The surface that the binder covered on its target, a phosphoglycerate mutase family protein from Lactobacillaceae, was formed by helical segments and their adjoining loops. It presented aromatic rings, prolines and aliphatic side chains, interspersed with polar and acidic groups. All structures and binding effects described here were computed, and none has been tested by experiment.

The target sequence was: MKRNIYLVRHGQTYYNIYNKLQGWSNSPLTDKGKADARQAAERLKKVHFAAAFCSDLPRAEETCQTILDLNEADSTKKPIVSPFFREEFYGVYEGTNMDQAWYLAGAPHGLKTFQEIVTKHSIGTAKDWLHDADPFHHAENNQQYWQRMNQGIQLIRDTKLPADANVLWVSHGNTCLSLIERYGQGKYDVTKRPDNGSLSKLIMTDDDIKVAFYNQK

The starting minibinder, 67 residues long, was: SEQIRQNWKEQKPKVDKIFEDLGDEDKRPEFESLMDKTEKNVMEARYADAYHYYLKVVELLYDISQQ

Structure prediction before any mutation:
């Protein structure tokens, strides 16, 4: 059963401005972040969404609800909200400077930035190395991340929808990268986060997920 | 908990090596003071304080790396 997944990164937050890691911690949408959500809503206003999904993180819920509230195509009115869709949990590094955190993850391996780690290895390696660099081991490693994200993906598959249904999914920067790396067949630059409010599209079938496009404004 | 103490014992030499590879002897007293405070608070199960001092270690190492 084919489903068109419209994947949107939540609007800009204050932690995005401050260059802070924001996983399960949350900061509010800025005024620009609310505008990001409205711009995504305008772009999508004629798309009929049979279902919508987001994490239980307020920045994702607010962005998702704005898109649904402004929709003109008789879409579903409320998202299905689940912790399965959360951004990576960064553990001890939640709310810390992003460059400092990734330096600590990469330095034992001779690399200094998220971009270097992903270019030479993978986003999964970046998750594992941040977990290893957390002395409390609270940060998710790659296996833990995908164990819950696969449950989120399965929740979408298990939702009964018409053939060719359009589905809204409001997600997070690292999660967008992780999905595009996993399903994008090496076609996309996953070394930098997509823009806040950006639109990507996944084609989900019973056996497969493919990326139709990534990081459109 | 005992798991957090064990995790710190594994992390400490990695953090020490980052500092040694940076080679900034003028910053060694500050680095060692922050590491000792982190370890003391880990061992005493004062995790909020351990967290606070660990993040200062992170900031110090990053700042040295940018010189």
């Amino acid at each position: 059963m084919k489903r068109n997944i419209y994947l949107v990164r939540h609007g800009q937050t204050y932690y995005n401005i401050y260059n802070k890691l924001q996983g399960w911690s949350n900061s509010p949408l800025t005024d620009k972040g609310k505008a990001d959500a409205r711009q995504a809503a305008e772009r999508l206003k004629k798309v009929h969404f049979a279902a919508a999904f987001c994490s239980d993180l307020p920045r994702a819920e607010e962005t998702c609800q704005t898109i649904l509230d402004l929709n003109e195509a008789d879409s579903t009115k409320k998202p299905i909200v689940s912790p399965f869709f959360r951004e990576e949990f960064y553990g001890v590094y939640e709310g810390t400077n992003m460059d400092q955190a990734w330096y600590l993850a990469g330095a034992p391996h001779g690399l200094k930035t998220f971009q270097e780690i992903v270019t030479k290895h993978s986003i999964g390696t970046a998750k594992d190395w941040l977990h290893d660099a957390d002395p409390f081991h609270h940060a998710e490693n790659n296996q833990q991340y995908w164990q819950r994200m696969n449950q989120g993906i399965q929740l979408i598959r298990d939702t009964k929808l018409p053939a060719d249904a359009n589905v809204l999914w409001v997600s997070h920067g690292n999660t967008c990268l992780s999905l595009i790396e996993r399903y994008g067949q090496g076609k996309y630059d996953v070394t930098k986060r997509p823009d806040n409010g950006s639109l990507s599209k996944l084609i989900m079938t019973d056996d497969d997920i493919k990326v139709a496009f990534y990081n459109q404004k | 908990s005992e798991q957090i103490r064990q995790n710190w014992k594994e992390q400490k030499p990695k953090v020490d090596k980052i500092f040694e590879d940076l080679g900034d002897e003028d910053k060694r007293p500050e680095f060692e003071s922050l590491m000792d405070k982190t370890e003391k608070n880990v061992m005493e199960a004062r995790y909020a304080d351990a967290y606070h001092y660990y993040l200062k270690v992170v900031e110090l190492l990053y700042d040295i790396s940018q010189q």

Helix 1 of the binder ran along the target's A133 to H137 stretch by way of I4, N7, W8 and Q11, and its I18 met target Y103, A107 and P108. Helix 3 placed Y51, Y54 and L55 over target V92, Y93 and T96, and V58, Y62 and S65 against the target helix bearing D99, Q100, Y103 and L104. Each round introduced mutations into the current lead, the best design up to that point, and was judged against it.

Round 1 evaluated L61M, which was predicted to bind more weakly than the current lead. The leucine, on helix 3, only grazed target Y103 and L104, whereas methionine rested against L104. The closer contact did not explain the loss, although ordering a more flexible side chain may have carried a cost. Leucine was retained.

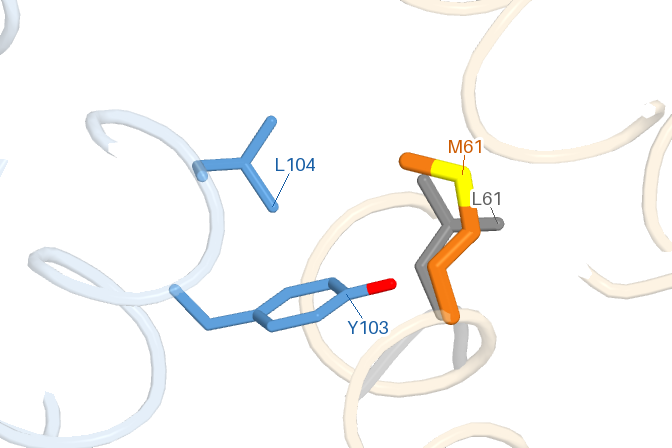
Binder mutation L61M beside target Y103 and L104, with the old side chain in gray, the new one in orange and target residues in blue. Only one of the repeated predictions is pictured each time, with dashes for its possible hydrogen bonds; only those that persist from model to model count as bonds in the text.

Round 2 concerned Y62F, whose modelled binding was on par with that of the current lead. Phenylalanine lay against target D99, Q100 and Y103 just as tyrosine had, suggesting that the hydroxyl added little at this helix 3 site. As with every tie, the lead was left as it was.

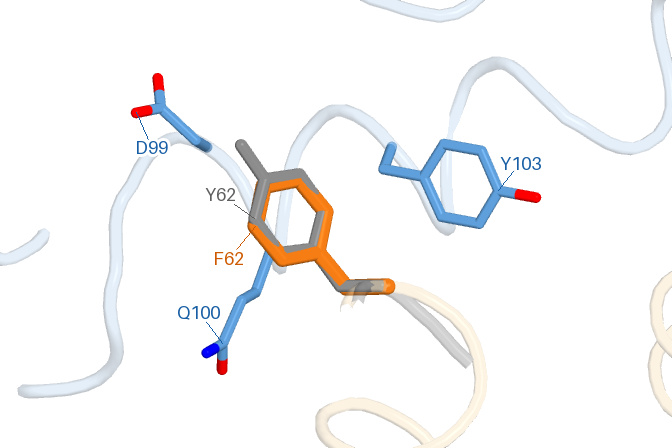
Binder mutation Y62F with target D99, Q100 and Y103.

In round 3, Y62Q severely impaired predicted binding and was discarded. Glutamine touched target Q100 and hydrogen-bonded to its backbone, but gave up D99 and Y103. Elsewhere, binder I18 gained target L104, and binder L55 exchanged target T96 for V92. A hydrogen bond from a flexible amide apparently could not replace the broad face of a ring.

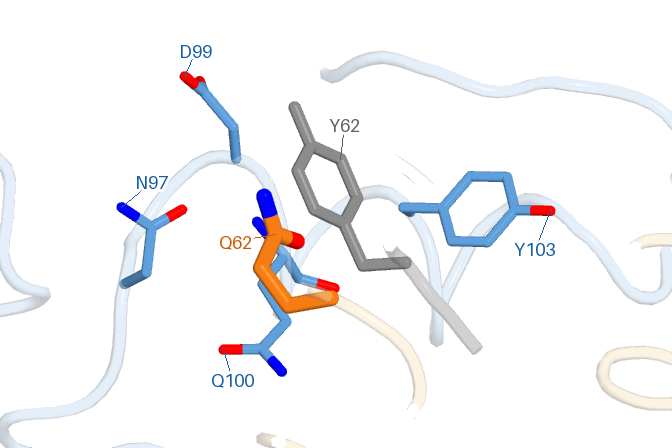
Binder mutation Y62Q with target N97, D99, Q100 and Y103.

S65I was evaluated in round 4 and was expected to bind less well than the current lead. Both side chains met target Y103 from the end of helix 3, so the contacts offered no clear cause. A β-branched residue may have fitted awkwardly beside that ring, and serine stayed.

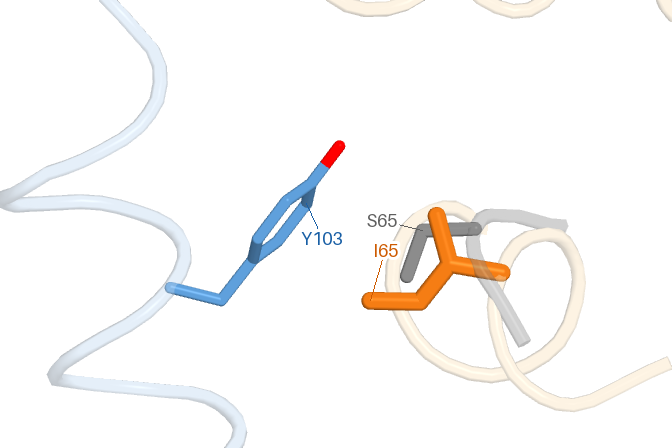
Binder mutation S65I next to target Y103.

The variant assessed in round 5 was Y62K, and its computed binding was far weaker than the lead's. Tyrosine had covered target D99, Q100 and Y103, but the lysine variant could not be placed reliably on the target and was dropped. Any attraction to the acidic D99 seemingly failed to make up for the missing ring.

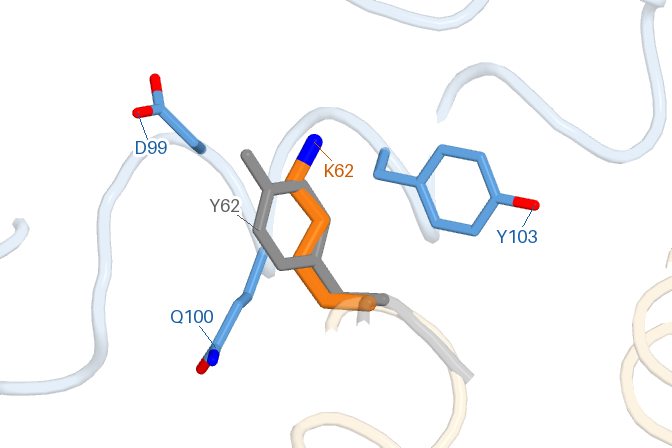
Binder mutation Y62K with target D99, Q100 and Y103.

Round 6 combined I4F, V58W and S65L, and predicted binding was greatly impaired. V58 had sat against target Q100 and L104, while tryptophan spread over Y103, L104, A107 and P108. Binder F4 added target P135 to F136, and binder L65 added target K112 to Y103. The whole binder shifted: its W8 and Q11 left target P135 and its I18 left Y103, although its Q3 reached H137 and its Y51 hydrogen-bonded to the V92 backbone. The added bulk plausibly displaced it, but no single mutation could be blamed, and none was kept.

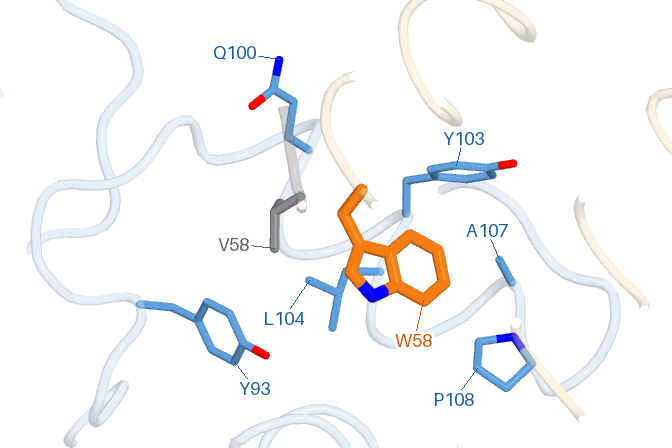
Binder mutation V58W among target Y93, Q100, Y103, L104, A107 and P108.

Round 7 evaluated Y47E, A50T and L61D together, giving a binder predicted to be far weaker than the current lead. On helix 3, Y47 and A50 had brushed target F136, and L61 had skimmed target Y103 and L104. No dependable binding arrangement emerged for the variant, which was set aside. Carboxylates may have been costly to desolvate beside these largely nonpolar groups, or the helix may have been destabilized; the individual effects were not separable.

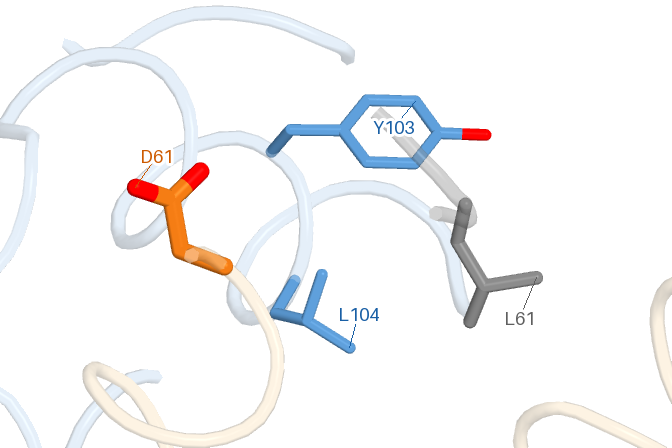
Binder mutation L61D, overlaid on the earlier design's pose, with target Y103 and L104.

Round 8 examined Q11L, whose modelled binding was far stronger than that of the current lead. Glutamine, on helix 1, had contacted target A133 and P135 and hydrogen-bonded to the A133 backbone. Leucine kept both neighbours without that bond, and a nonpolar side chain probably suited the alanine methyl and proline ring better than a partly buried amide. Binder W8 lost P135, but binder N7 now lay against it and hydrogen-bonded to its backbone, while binder K14 reached target P108. This variant became the lead.

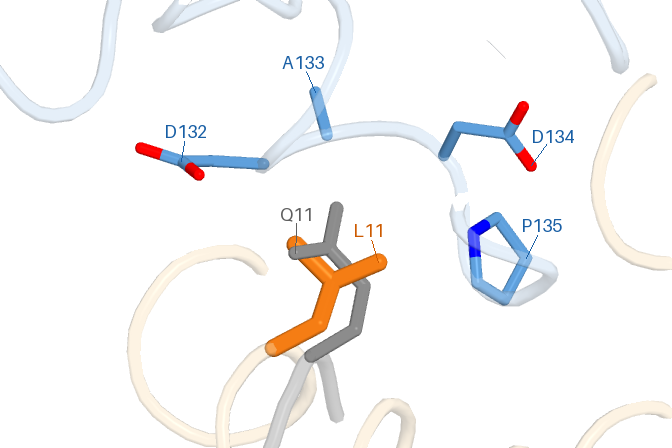
Binder mutation Q11L with target D132, A133, D134 and P135.

With E39T, V42I and Y51A in round 9, predicted binding improved. On helix 2, position 39 made no lasting contact before or after, while I42 came just within reach of target P135. On helix 3, Y51 had touched target V92 and F136, and alanine kept only F136. Binder W8 regained target P135 and binder L55 added target V92 and Y93, whereas binder N7 and Y54 stopped packing against P135 and V92, respectively. Removing a large ring may have let the helices settle differently, but the gain belonged to the set, and all three mutations were carried forward.

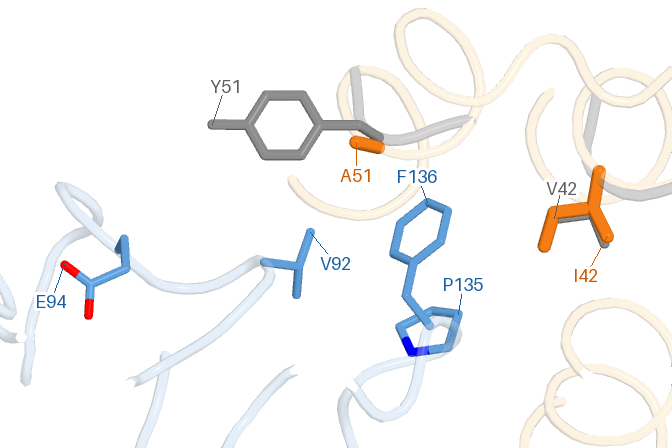
Binder mutations Y51A and V42I with target V92, E94, P135 and F136.

Round 10 evaluated P13K, K56Q and E59Q, and the variant was expected to bind as strongly as the current lead. Binder positions 13 and 56 had no persistent partner on the target in either form, and position 59 lay against target Q100 as acid or amide. The charge changes appeared to matter little in sum and were not adopted.

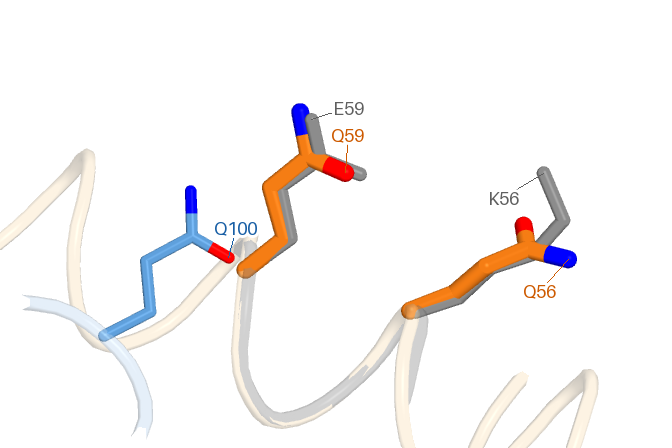
Binder mutations E59Q and K56Q with target Q100.

For V15L, assessed in round 11, computed binding was level with the lead's. Either residue on helix 1 made only glancing contact with target L104. Binder N7, Y54 and L61 gained packing against target P135, V92 and L104, respectively, while binder I18 lost target Y103. These adjustments may have offset one another, and valine remained.

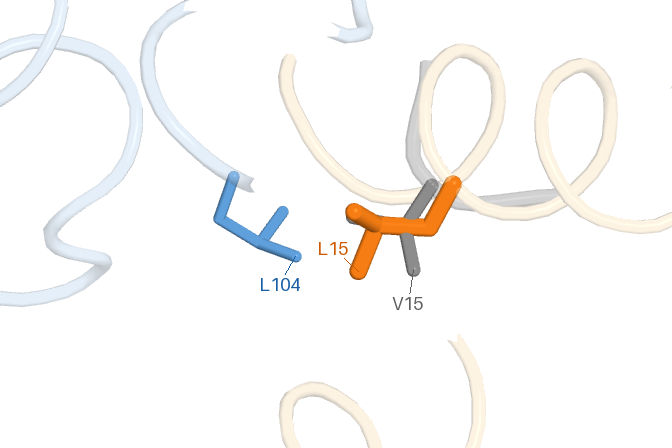
Binder mutation V15L near target L104.

In round 12, I4S, Y54N and E59S sharply impaired predicted binding. In the lead, I4 lay against target F136 and E59 against target Q100, while Y54 bridged target Y93 and P135 and hydrogen-bonded to Y93 and the A133 backbone. The variant had no trustworthy placement and was rejected. Loss of the well-connected tyrosine was a plausible cause, though it was not tested alone.

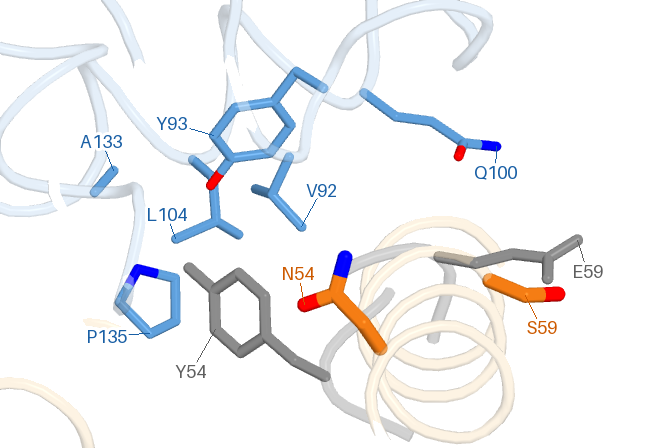
Binder mutations Y54N and E59S, overlaid on the earlier design's pose, with target V92, Y93, Q100, L104, A133 and P135.

Y62H, evaluated in round 13, was modelled to bind as well as the current lead, which therefore stood. Histidine preserved the contacts with target D99, Q100 and Y103. Taken with phenylalanine, glutamine and lysine, it suggested that this site needed a flat aromatic ring and could accept a polar one.

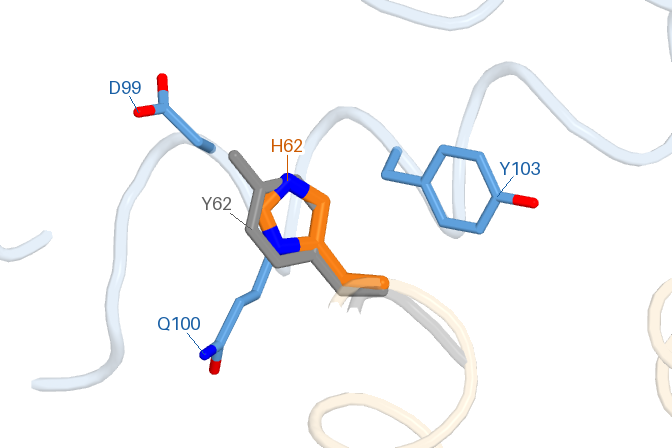
Binder mutation Y62H with target D99, Q100 and Y103.

Round 14 concerned L11M, whose predicted binding matched that of the lead. Methionine held target A133 and P135 and extended to D134; binder L61 gained target L104, and binder K14 lost target P108. The tie supported the inference that nonpolar character mattered more here than exact shape. Leucine was kept.

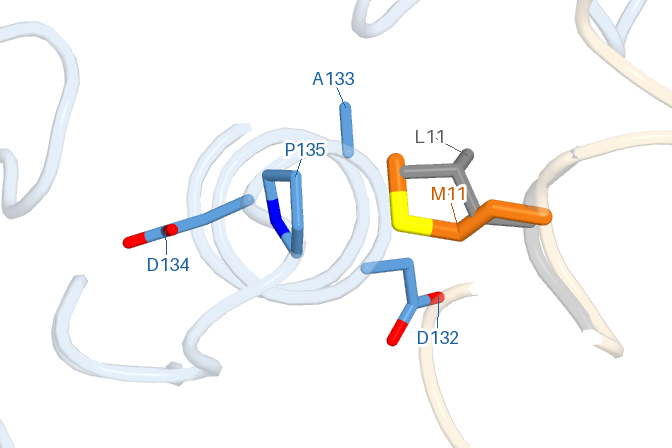
Binder mutation L11M with target D132, A133, D134 and P135.

In round 15, S65M left computed binding essentially unchanged and was not taken up. Methionine kept serine's contact with target Y103 and also reached K112, to no evident benefit. Its unbranched chain may have been easier to accommodate than isoleucine, although the two were tried in different leads.

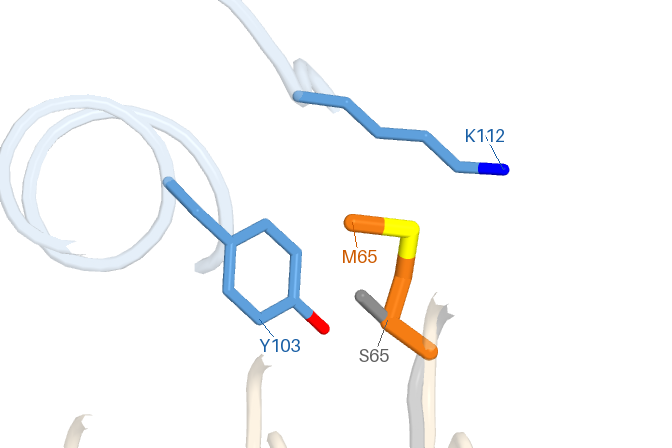
Binder mutation S65M with target Y103 and K112.

Round 16 evaluated T39D, D49A and Y62F, and this binder was predicted to be about as strong as the current lead, which was retained. Binder positions 39 and 49 engaged no target residue consistently, before or after. Phenylalanine again covered target D99, Q100 and Y103, in keeping with a dispensable hydroxyl.

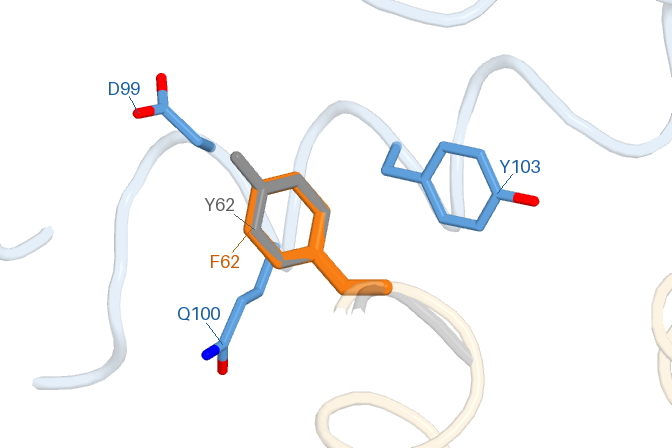
Binder mutation Y62F beside target D99, Q100 and Y103.

The best design overall was the round 9 variant, carrying Q11L, E39T, V42I and Y51A. Its interface was modelled with confidence, and it was predicted to bind far more strongly than the starting design.

Its sequence was: SEQIRQNWKELKPKVDKIFEDLGDEDKRPEFESLMDKTTKNIMEARYADAAHYYLKVVELLYDISQQ

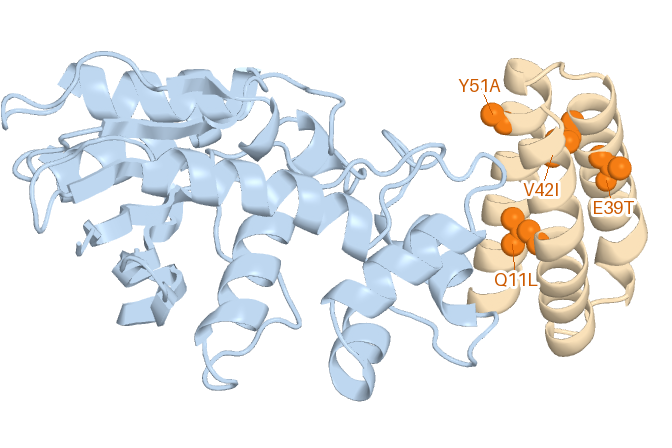
The whole final complex, with the target in pale blue, the binder in pale orange and side chains that differ from the start as orange spheres.

Taken together, the predictions favored a binder with a medium-sized nonpolar residue, leucine or methionine, at position 11 against target A133 and P135, and an aromatic ring at position 62 against target D99, Q100 and Y103. Single mutations supported both preferences. The modelled contacts and combined mutations argued, less directly, for tyrosine at binder position 54 to pack and hydrogen-bond beside target Y93, and for aliphatic residues at 4, 18, 55 and 58 to cover target F136, P108, V92 and L104, respectively. Binder N7 supplied further hydrogen bonds to target H137 and the P135 backbone, while small residues sufficed at binder positions 51 and 65.

The predictions disfavored glutamine at binder position 11, glutamine or lysine at 62, methionine at 61 and isoleucine at 65. They also disfavored combinations that added bulk at 4, 58 and 65, put acids at 47 and 61, or cut 4, 54 and 59 down to small polar residues. Extra contacts or hydrogen bonds did not by themselves bring stronger predicted binding, which appeared to depend on well-fitted nonpolar and aromatic packing.